# A minibinder at the strand edge of a VOC domain

The target is a VOC domain-containing protein from Actinomycetes, possibly a single domain of it: MTIFSKTSDRPGAKMVIMSDEQFLSVTPYLRYPDGDAAVEWLIRVLGFGPARVSRDGDGHWYEGDIAVGSARIAIGGGLTRPRSGYLIIGVPDADAVYRRIRDAGVEVDEPQDKPYGPRTVSVTDPWGTTWDFWQGEADY

The starting minibinder has 66 residues: GRDLFRAELERIVRDRLDANPDPNAVLFVIILRPIGGEPVTRTFPFTKDIDPAALDAVADVLFPPR

Computed backbone of the complex, before any changes:
Amino acid sequence: MTIFSKTSDRPGAKMVIMSDEQFLSVTPYLRYPDGDAAVEWLIRVLGFGPARVSRDGDGHWYEGDIAVGSARIAIGGGLTRPRSGYLIIGVPDADAVYRRIRDAGVEVDEPQDKPYGPRTVSVTDPWGTTWDFWQGEADY
Amino acid sequence: GRDLFRAELERIVRDRLDANPDPNAVLFVIILRPIGGEPVTRTFPFTKDIDPAALDAVADVLFPPR
């Protein structure tokens, strides 16, 4: 299987994807008991967004997603299992992330310089997913 | 470095999976990092039978070989 990339003098003019794989990308999907509560918390506490939410004909949560910088995380509502994920997210300034979380009233340990390289700050959301923000590159 | 992170990752993954009583539990380790200015999302599932190759794969994304 061969994937070809064409160089163009116009951004996005052409991309040729030749693969026996049927998928171009994977978007993380996190499921929460209450999608509205999760989106509210992620925006307020972690500074994610904007969010996009669609609802069914009765006004109930159908599906949603939320921006994390230029990336995107899909958000589902309904029943969920405890502790659904462990996310490592690159950030330019872990201390700024720490201050945002603390200023939102959420308990969070101070950033730590990890022995494997990065300065990190970690918080677990009310539904059991852990968000581990990494500043800097790994130390070889 | 890499080996320190890999050891810590194995401990985190084990602790999180052991805390879930479902024998078929899956923990997703998810990395969101920019590479070349575009964000890259990598997702690694872990079952309670923790695959050493999967730990290596996560570590290699975060601590790539030269």

The site centers on the target strand from G85 to G90. Binder strand 1 pairs with it through backbone hydrogen bonds, while the binder's helices cover target Y86, I88, Y116 and W134. All structures and binding effects here are computed, and none is measured.

Every mutation is in the binder, and each mutant is compared with the parent, the best design up to that point.

## Helix 1 and the binder strands

What happens when R16E in helix 1 joins I31P in strand 1?

The pair is predicted to be very harmful. Binder R16 hydrogen-bonds to target T130 and the G128 backbone, while binder I31 grazes target I88. The mutant cannot be placed reliably. Glutamate loses arginine's hydrogen-bond donors and proline can distort a strand, so either could be responsible.

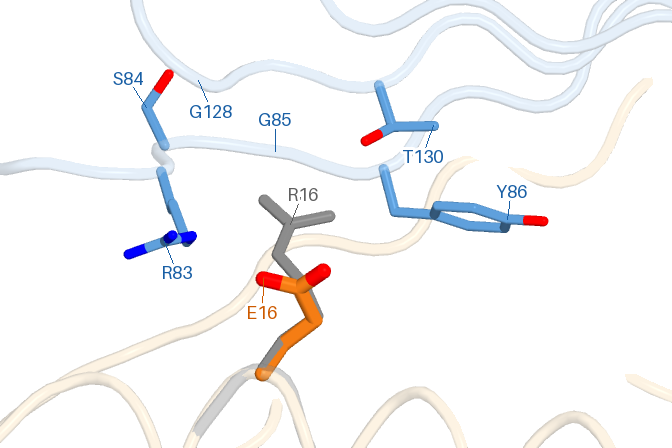
R16E laid onto the parent's pose, with the old side chain gray, the new one orange, and target residues including G128 and T130 blue. Here and below, any dashes link polar atoms that lie close in one sampled model; a bond that most other predictions lack is treated as absent in the text.

How do F5H in helix 1 and L27G in strand 1 fare?

They are predicted to destabilize the complex greatly. Binder F5 rests against target I88, Y116 and W134, and binder L27 against target G85. No dependable arrangement emerges for the mutant. Both mutations give up hydrophobic surface, but their effects cannot be separated.

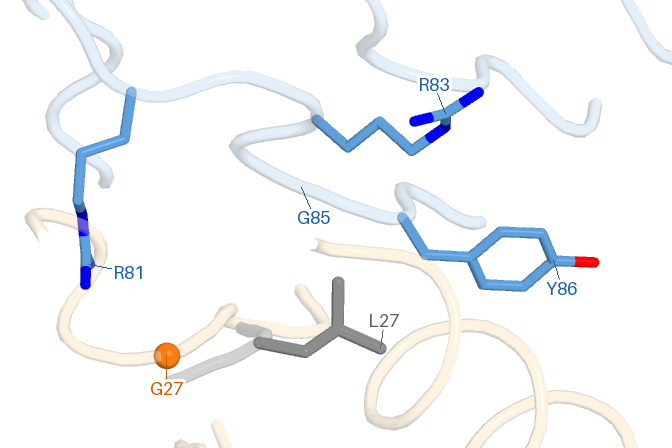
L27G laid onto the parent's pose, near target G85 and Y86.

What does P39Y do in strand 2?

It is predicted to be harmful. Proline touches target S70 and A71, whereas tyrosine keeps only A71, so the larger ring may fit this spot less well.

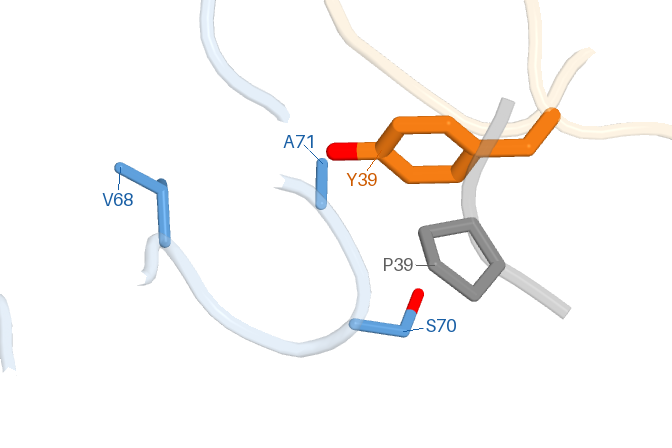
P39Y beside target V68, S70 and A71.

What follows from G1W at the N-terminus with T41M in strand 2?

This mutant is predicted to be very harmful. Binder G1 skims target P115, Y116 and D139, and binder T41 leans on target P28. The mutant's placement is uncertain, and added bulk at either position might crowd the interface.

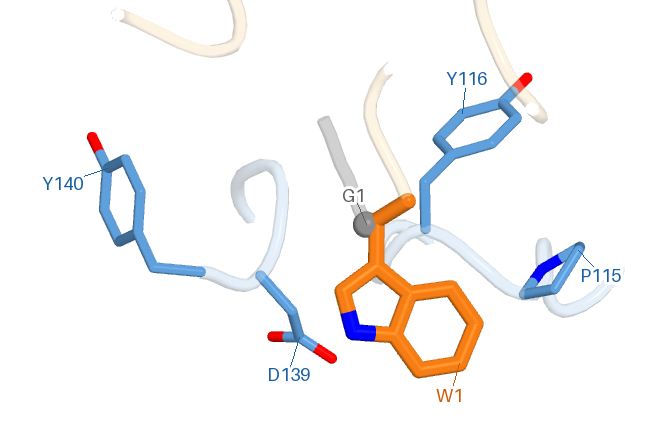
G1W with target P115, Y116, D139 and Y140.

How does helix 1 take R16N alone?

The mutation is predicted to destabilize the complex severely. Arginine's bonds to target G128 and T130 give way to an unresolved interface. Asparagine can donate hydrogen bonds too, but is perhaps too short to reach.

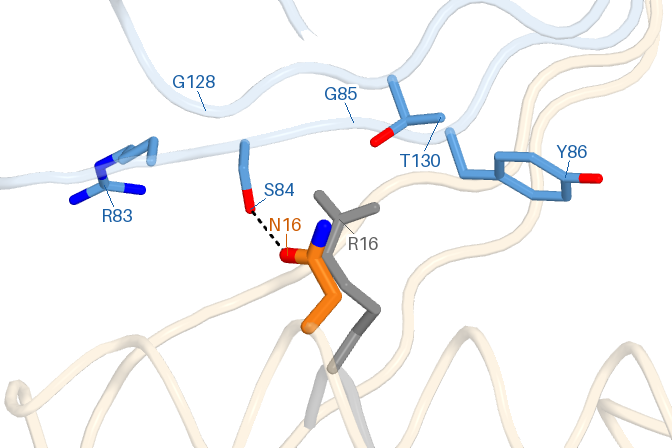
R16N near target Y86, G128 and T130.

What about A25E, in the loop before strand 1?

It is predicted to be very harmful. Alanine has no lasting target contact and the mutant has no trustworthy placement, so contacts leave this result unexplained.

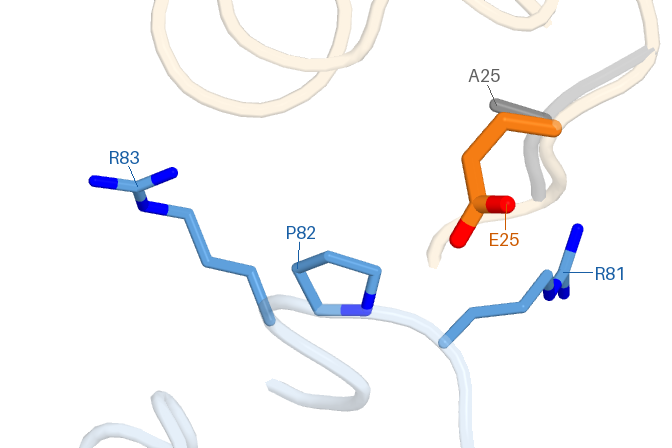
A25E laid onto the parent's pose, near target R81, P82 and R83.

## Around target Y86 and W134

What comes of R16H in helix 1 with F28I in strand 1?

The pair is predicted to be helpful, and this mutant becomes the parent. Histidine keeps the hydrogen bond to target T130 but loses the one to G128. Isoleucine retains backbone pairing with target Y86 and adds S84. Binder L9 and L27 also settle against target Y86, while binder F63 leaves target W134. Longer strand pairing may explain the gain, though neither mutation can be credited alone.

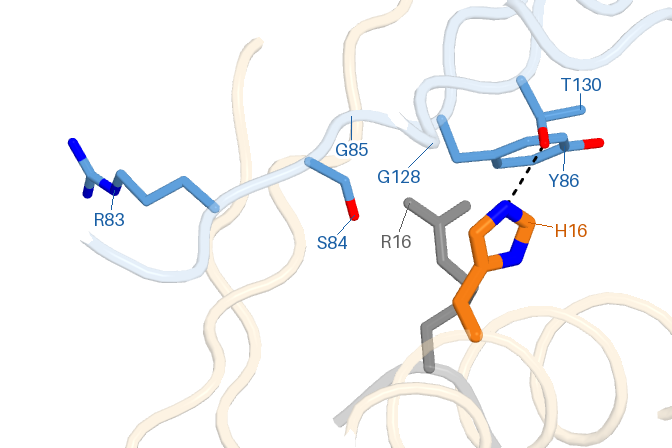
R16H with target S84, Y86, G128 and T130.

How do I12T in helix 1 and L62F in helix 2 compare with this parent?

Together they are predicted to be very harmful. Binder I12 covers target Y86, and binder L62 meets target W134. The mutant's contacts cannot be assigned. Threonine might cover its ring poorly, or phenylalanine might be too bulky.

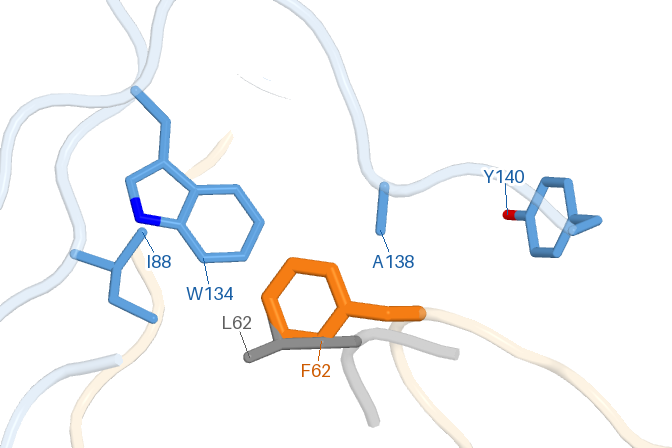
L62F among target I88, W134, A138 and Y140.

What is the effect of F5V in helix 1?

It is predicted to destabilize the complex greatly. Phenylalanine spans target I88, Y116 and W134, while the valine mutant finds no convincing fit. Since valine is also hydrophobic, size or ring shape probably matters here.

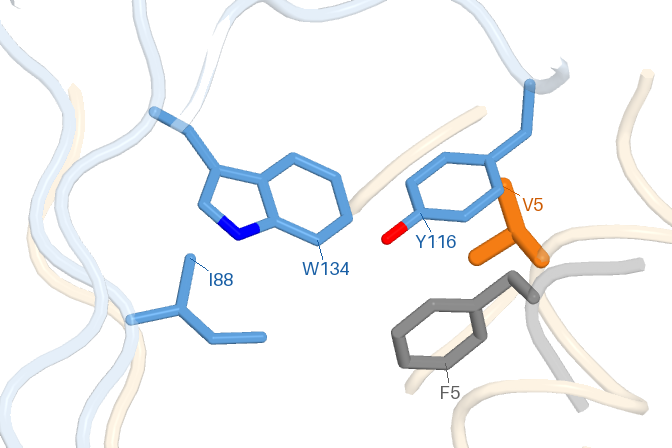
F5V facing target I88, Y116 and W134.

## The loops near target P82 and Y116

What does D22L do in the loop after helix 1?

It is predicted to be very harmful. Aspartate has no steady partner, whereas leucine meets target P82, as does binder N20, and binder L32 gains target I89. These added contacts do not explain the loss; perhaps aspartate helps shape the loop.

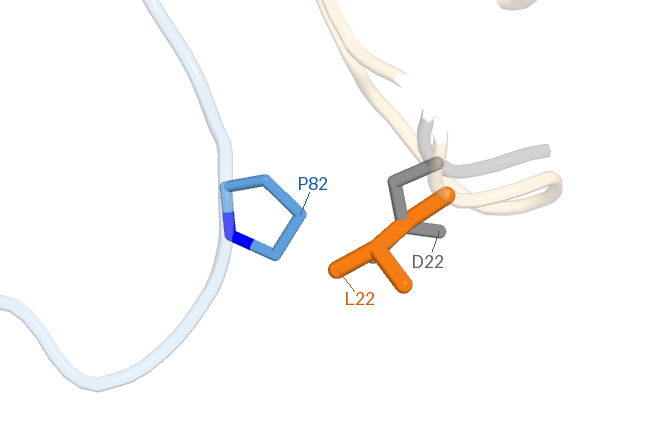
D22L next to target P82.

And N20D, in the same loop?

It is predicted to be harmless but no better, so the parent stays. Either side chain only brushes target P82. Binder L27 loses its contact with target Y86, and binder I28 its backbone bond to target S84, at no evident cost.

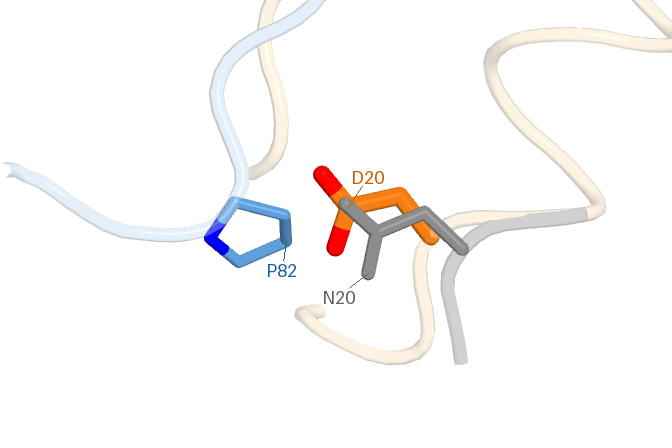
N20D next to target P82.

How does the N-terminus respond to G1Y?

The mutation is predicted to destabilize the complex sharply. Glycine lies lightly against target P115, Y116 and D139, and with tyrosine the binder's position becomes uncertain. A lack of room for large rings would fit both this and the G1W double mutant.

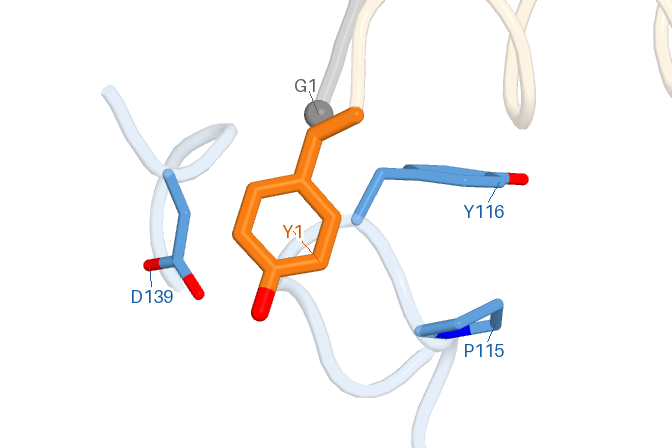
G1Y near target P115, Y116 and D139.

What changes with P45E in strand 2?

It is predicted to stabilize the complex and is carried forward with R16H and F28I. Proline has no regular partner, but glutamate forms a salt bridge with target R83. That charge pair plausibly outweighs a lost contact between binder T41 and target V26, and removing proline may also suit the strand.

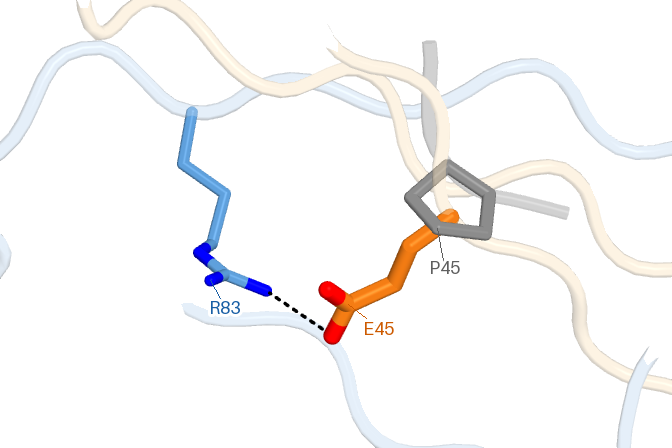
P45E with target R83.

What does E8Q do in helix 1?

It is predicted to be very harmful. Glutamate forms a salt bridge with target K114 and both hydrogen-bonds to and rests on target Y116. Neutral glutamine keeps only the packing, suggesting that the charge helps anchor the helix. The binder shifts: its A25 and L27 gain backbone bonds to target S84, while its D22 and V26 part from target P82 and its L9 leaves target Y86.

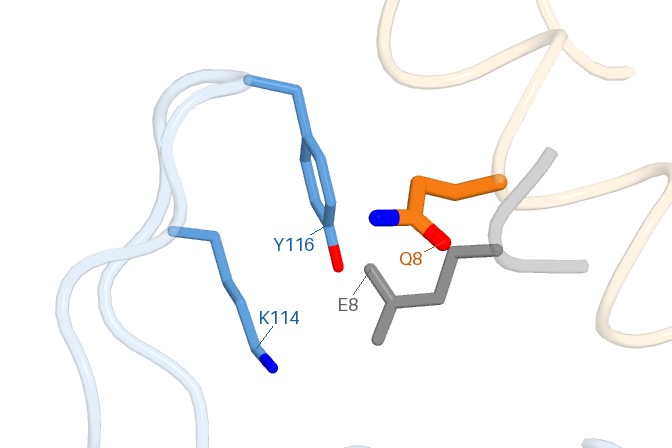
E8Q with target K114 and Y116.

## The paired strands and their surroundings

How does A53D in helix 2 fare?

It is predicted to be harmless, with no gain, and is not kept. Neither residue engages the target steadily, which probably explains the tolerance.

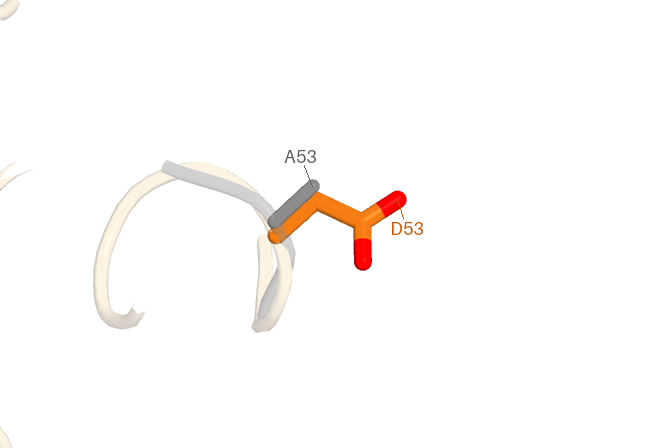
A53D, with no target residue close enough to draw.

What about P39L in strand 2?

Predicted stability is about the same, and the parent stands. In this parent proline has no persistent contact, and leucine merely grazes target S70 and A71. Leucine may fit more easily than tyrosine, although the two arise in different parents.

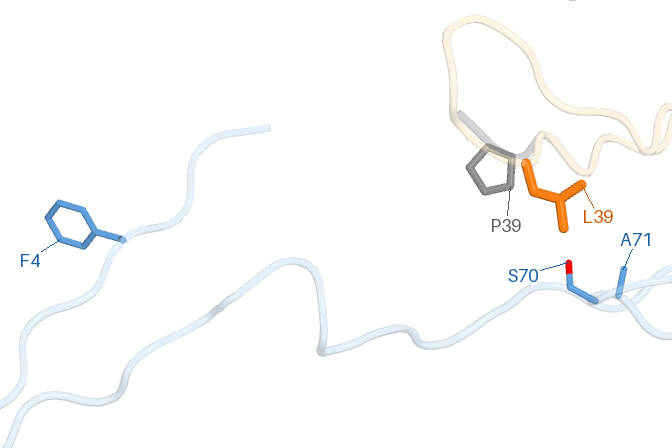
P39L near target F4, S70 and A71.

What results from I30Y in strand 1 with R42D in strand 2?

The pair is predicted to destabilize the complex greatly. Tyrosine keeps isoleucine's strand pairing and its packing against target P28, L30 and L87, and adds a hydrogen bond to the target Y29 backbone. Binder position 42 has no steady contact in either form. Binder I31 and P39 gain packing, but binder D22 leaves target P82, and binder V26 loses its backbone bonds to target P82 and S84. Tyrosine's bulk might displace the strand, or the charge reversal might disturb the binder.

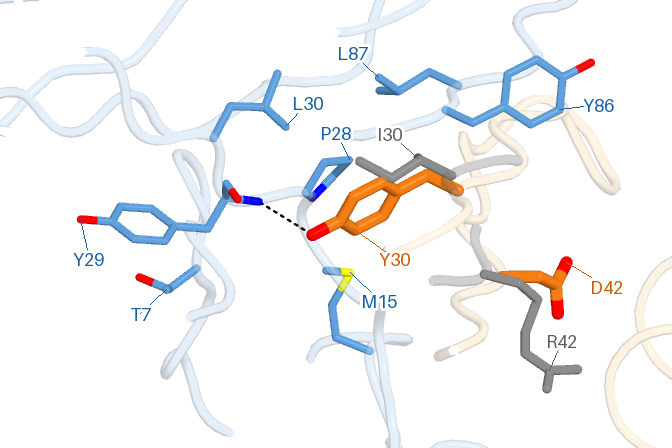
I30Y and R42D, with target residues including P28, Y29, L30 and L87.

What happens when the loop mutation N20D accompanies A54Q in helix 2?

The combination is predicted to be harmless and leaves the parent in place. Aspartate turns a glancing touch on target P82 into a salt bridge with target R81, while binder position 54 stays unengaged. Binder T41 regains target V26, but binder V26 loses its backbone bonds to target P82 and S84, and binder L27 leaves target Y86. Gains and losses may cancel.

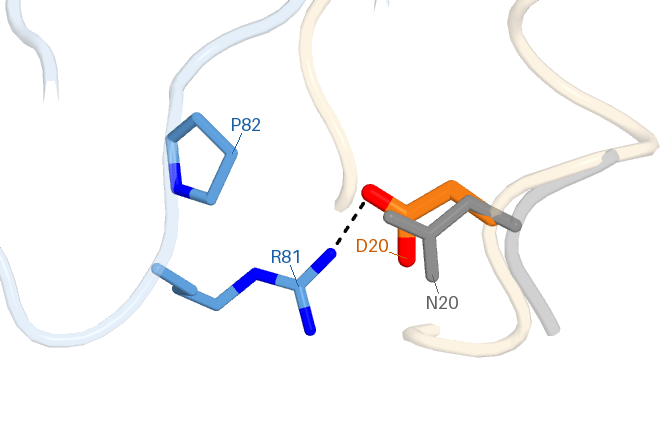
N20D with target R81 and P82.

## The whole interface

The best design carries R16H, F28I and P45E, and is predicted to form a far more stable complex than the starting design: GRDLFRAELERIVRDHLDANPDPNAVLIVIILRPIGGEPVTRTFEFTKDIDPAALDAVADVLFPPR

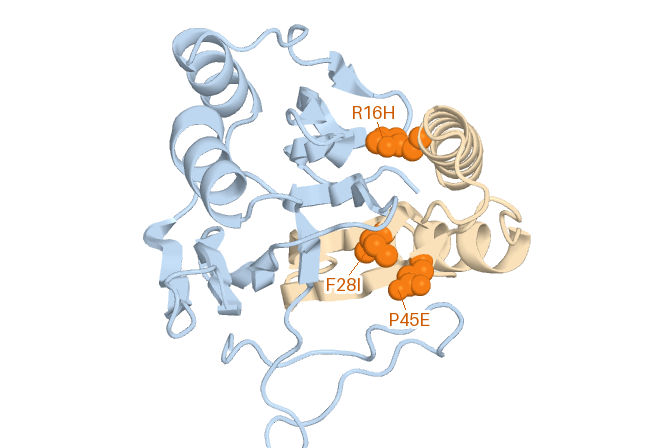
The final complex, with the target pale blue, the binder pale orange, and the side chains changed by R16H, F28I and P45E as orange spheres.

The predictions favor a binder strand whose V26, I28, I30 and L32 pair with the target backbone from P82 to G90. Aliphatic side chains complete the fit, with binder I30 against target P28, L30 and L87, and binder L32 against target V68, A71 and I73.

On the helices, they favor a large hydrophobic ring at binder position 5, between target I88, Y116 and W134. The best design also keeps nonpolar L9 and I12 over target Y86, and its L62 against target W134. The favored polar partners are glutamate at binder position 8 for target K114, glutamate at 45 for target R83, and a side chain at 16, such as histidine, that can hydrogen-bond to target T130.

The predictions disfavor tyrosine at binder positions 1 and 39, valine at 5, glutamine at 8, asparagine at 16, leucine at 22 and glutamate at 25. Loop residues can matter without touching the target steadily, and an added contact does not by itself make a better design.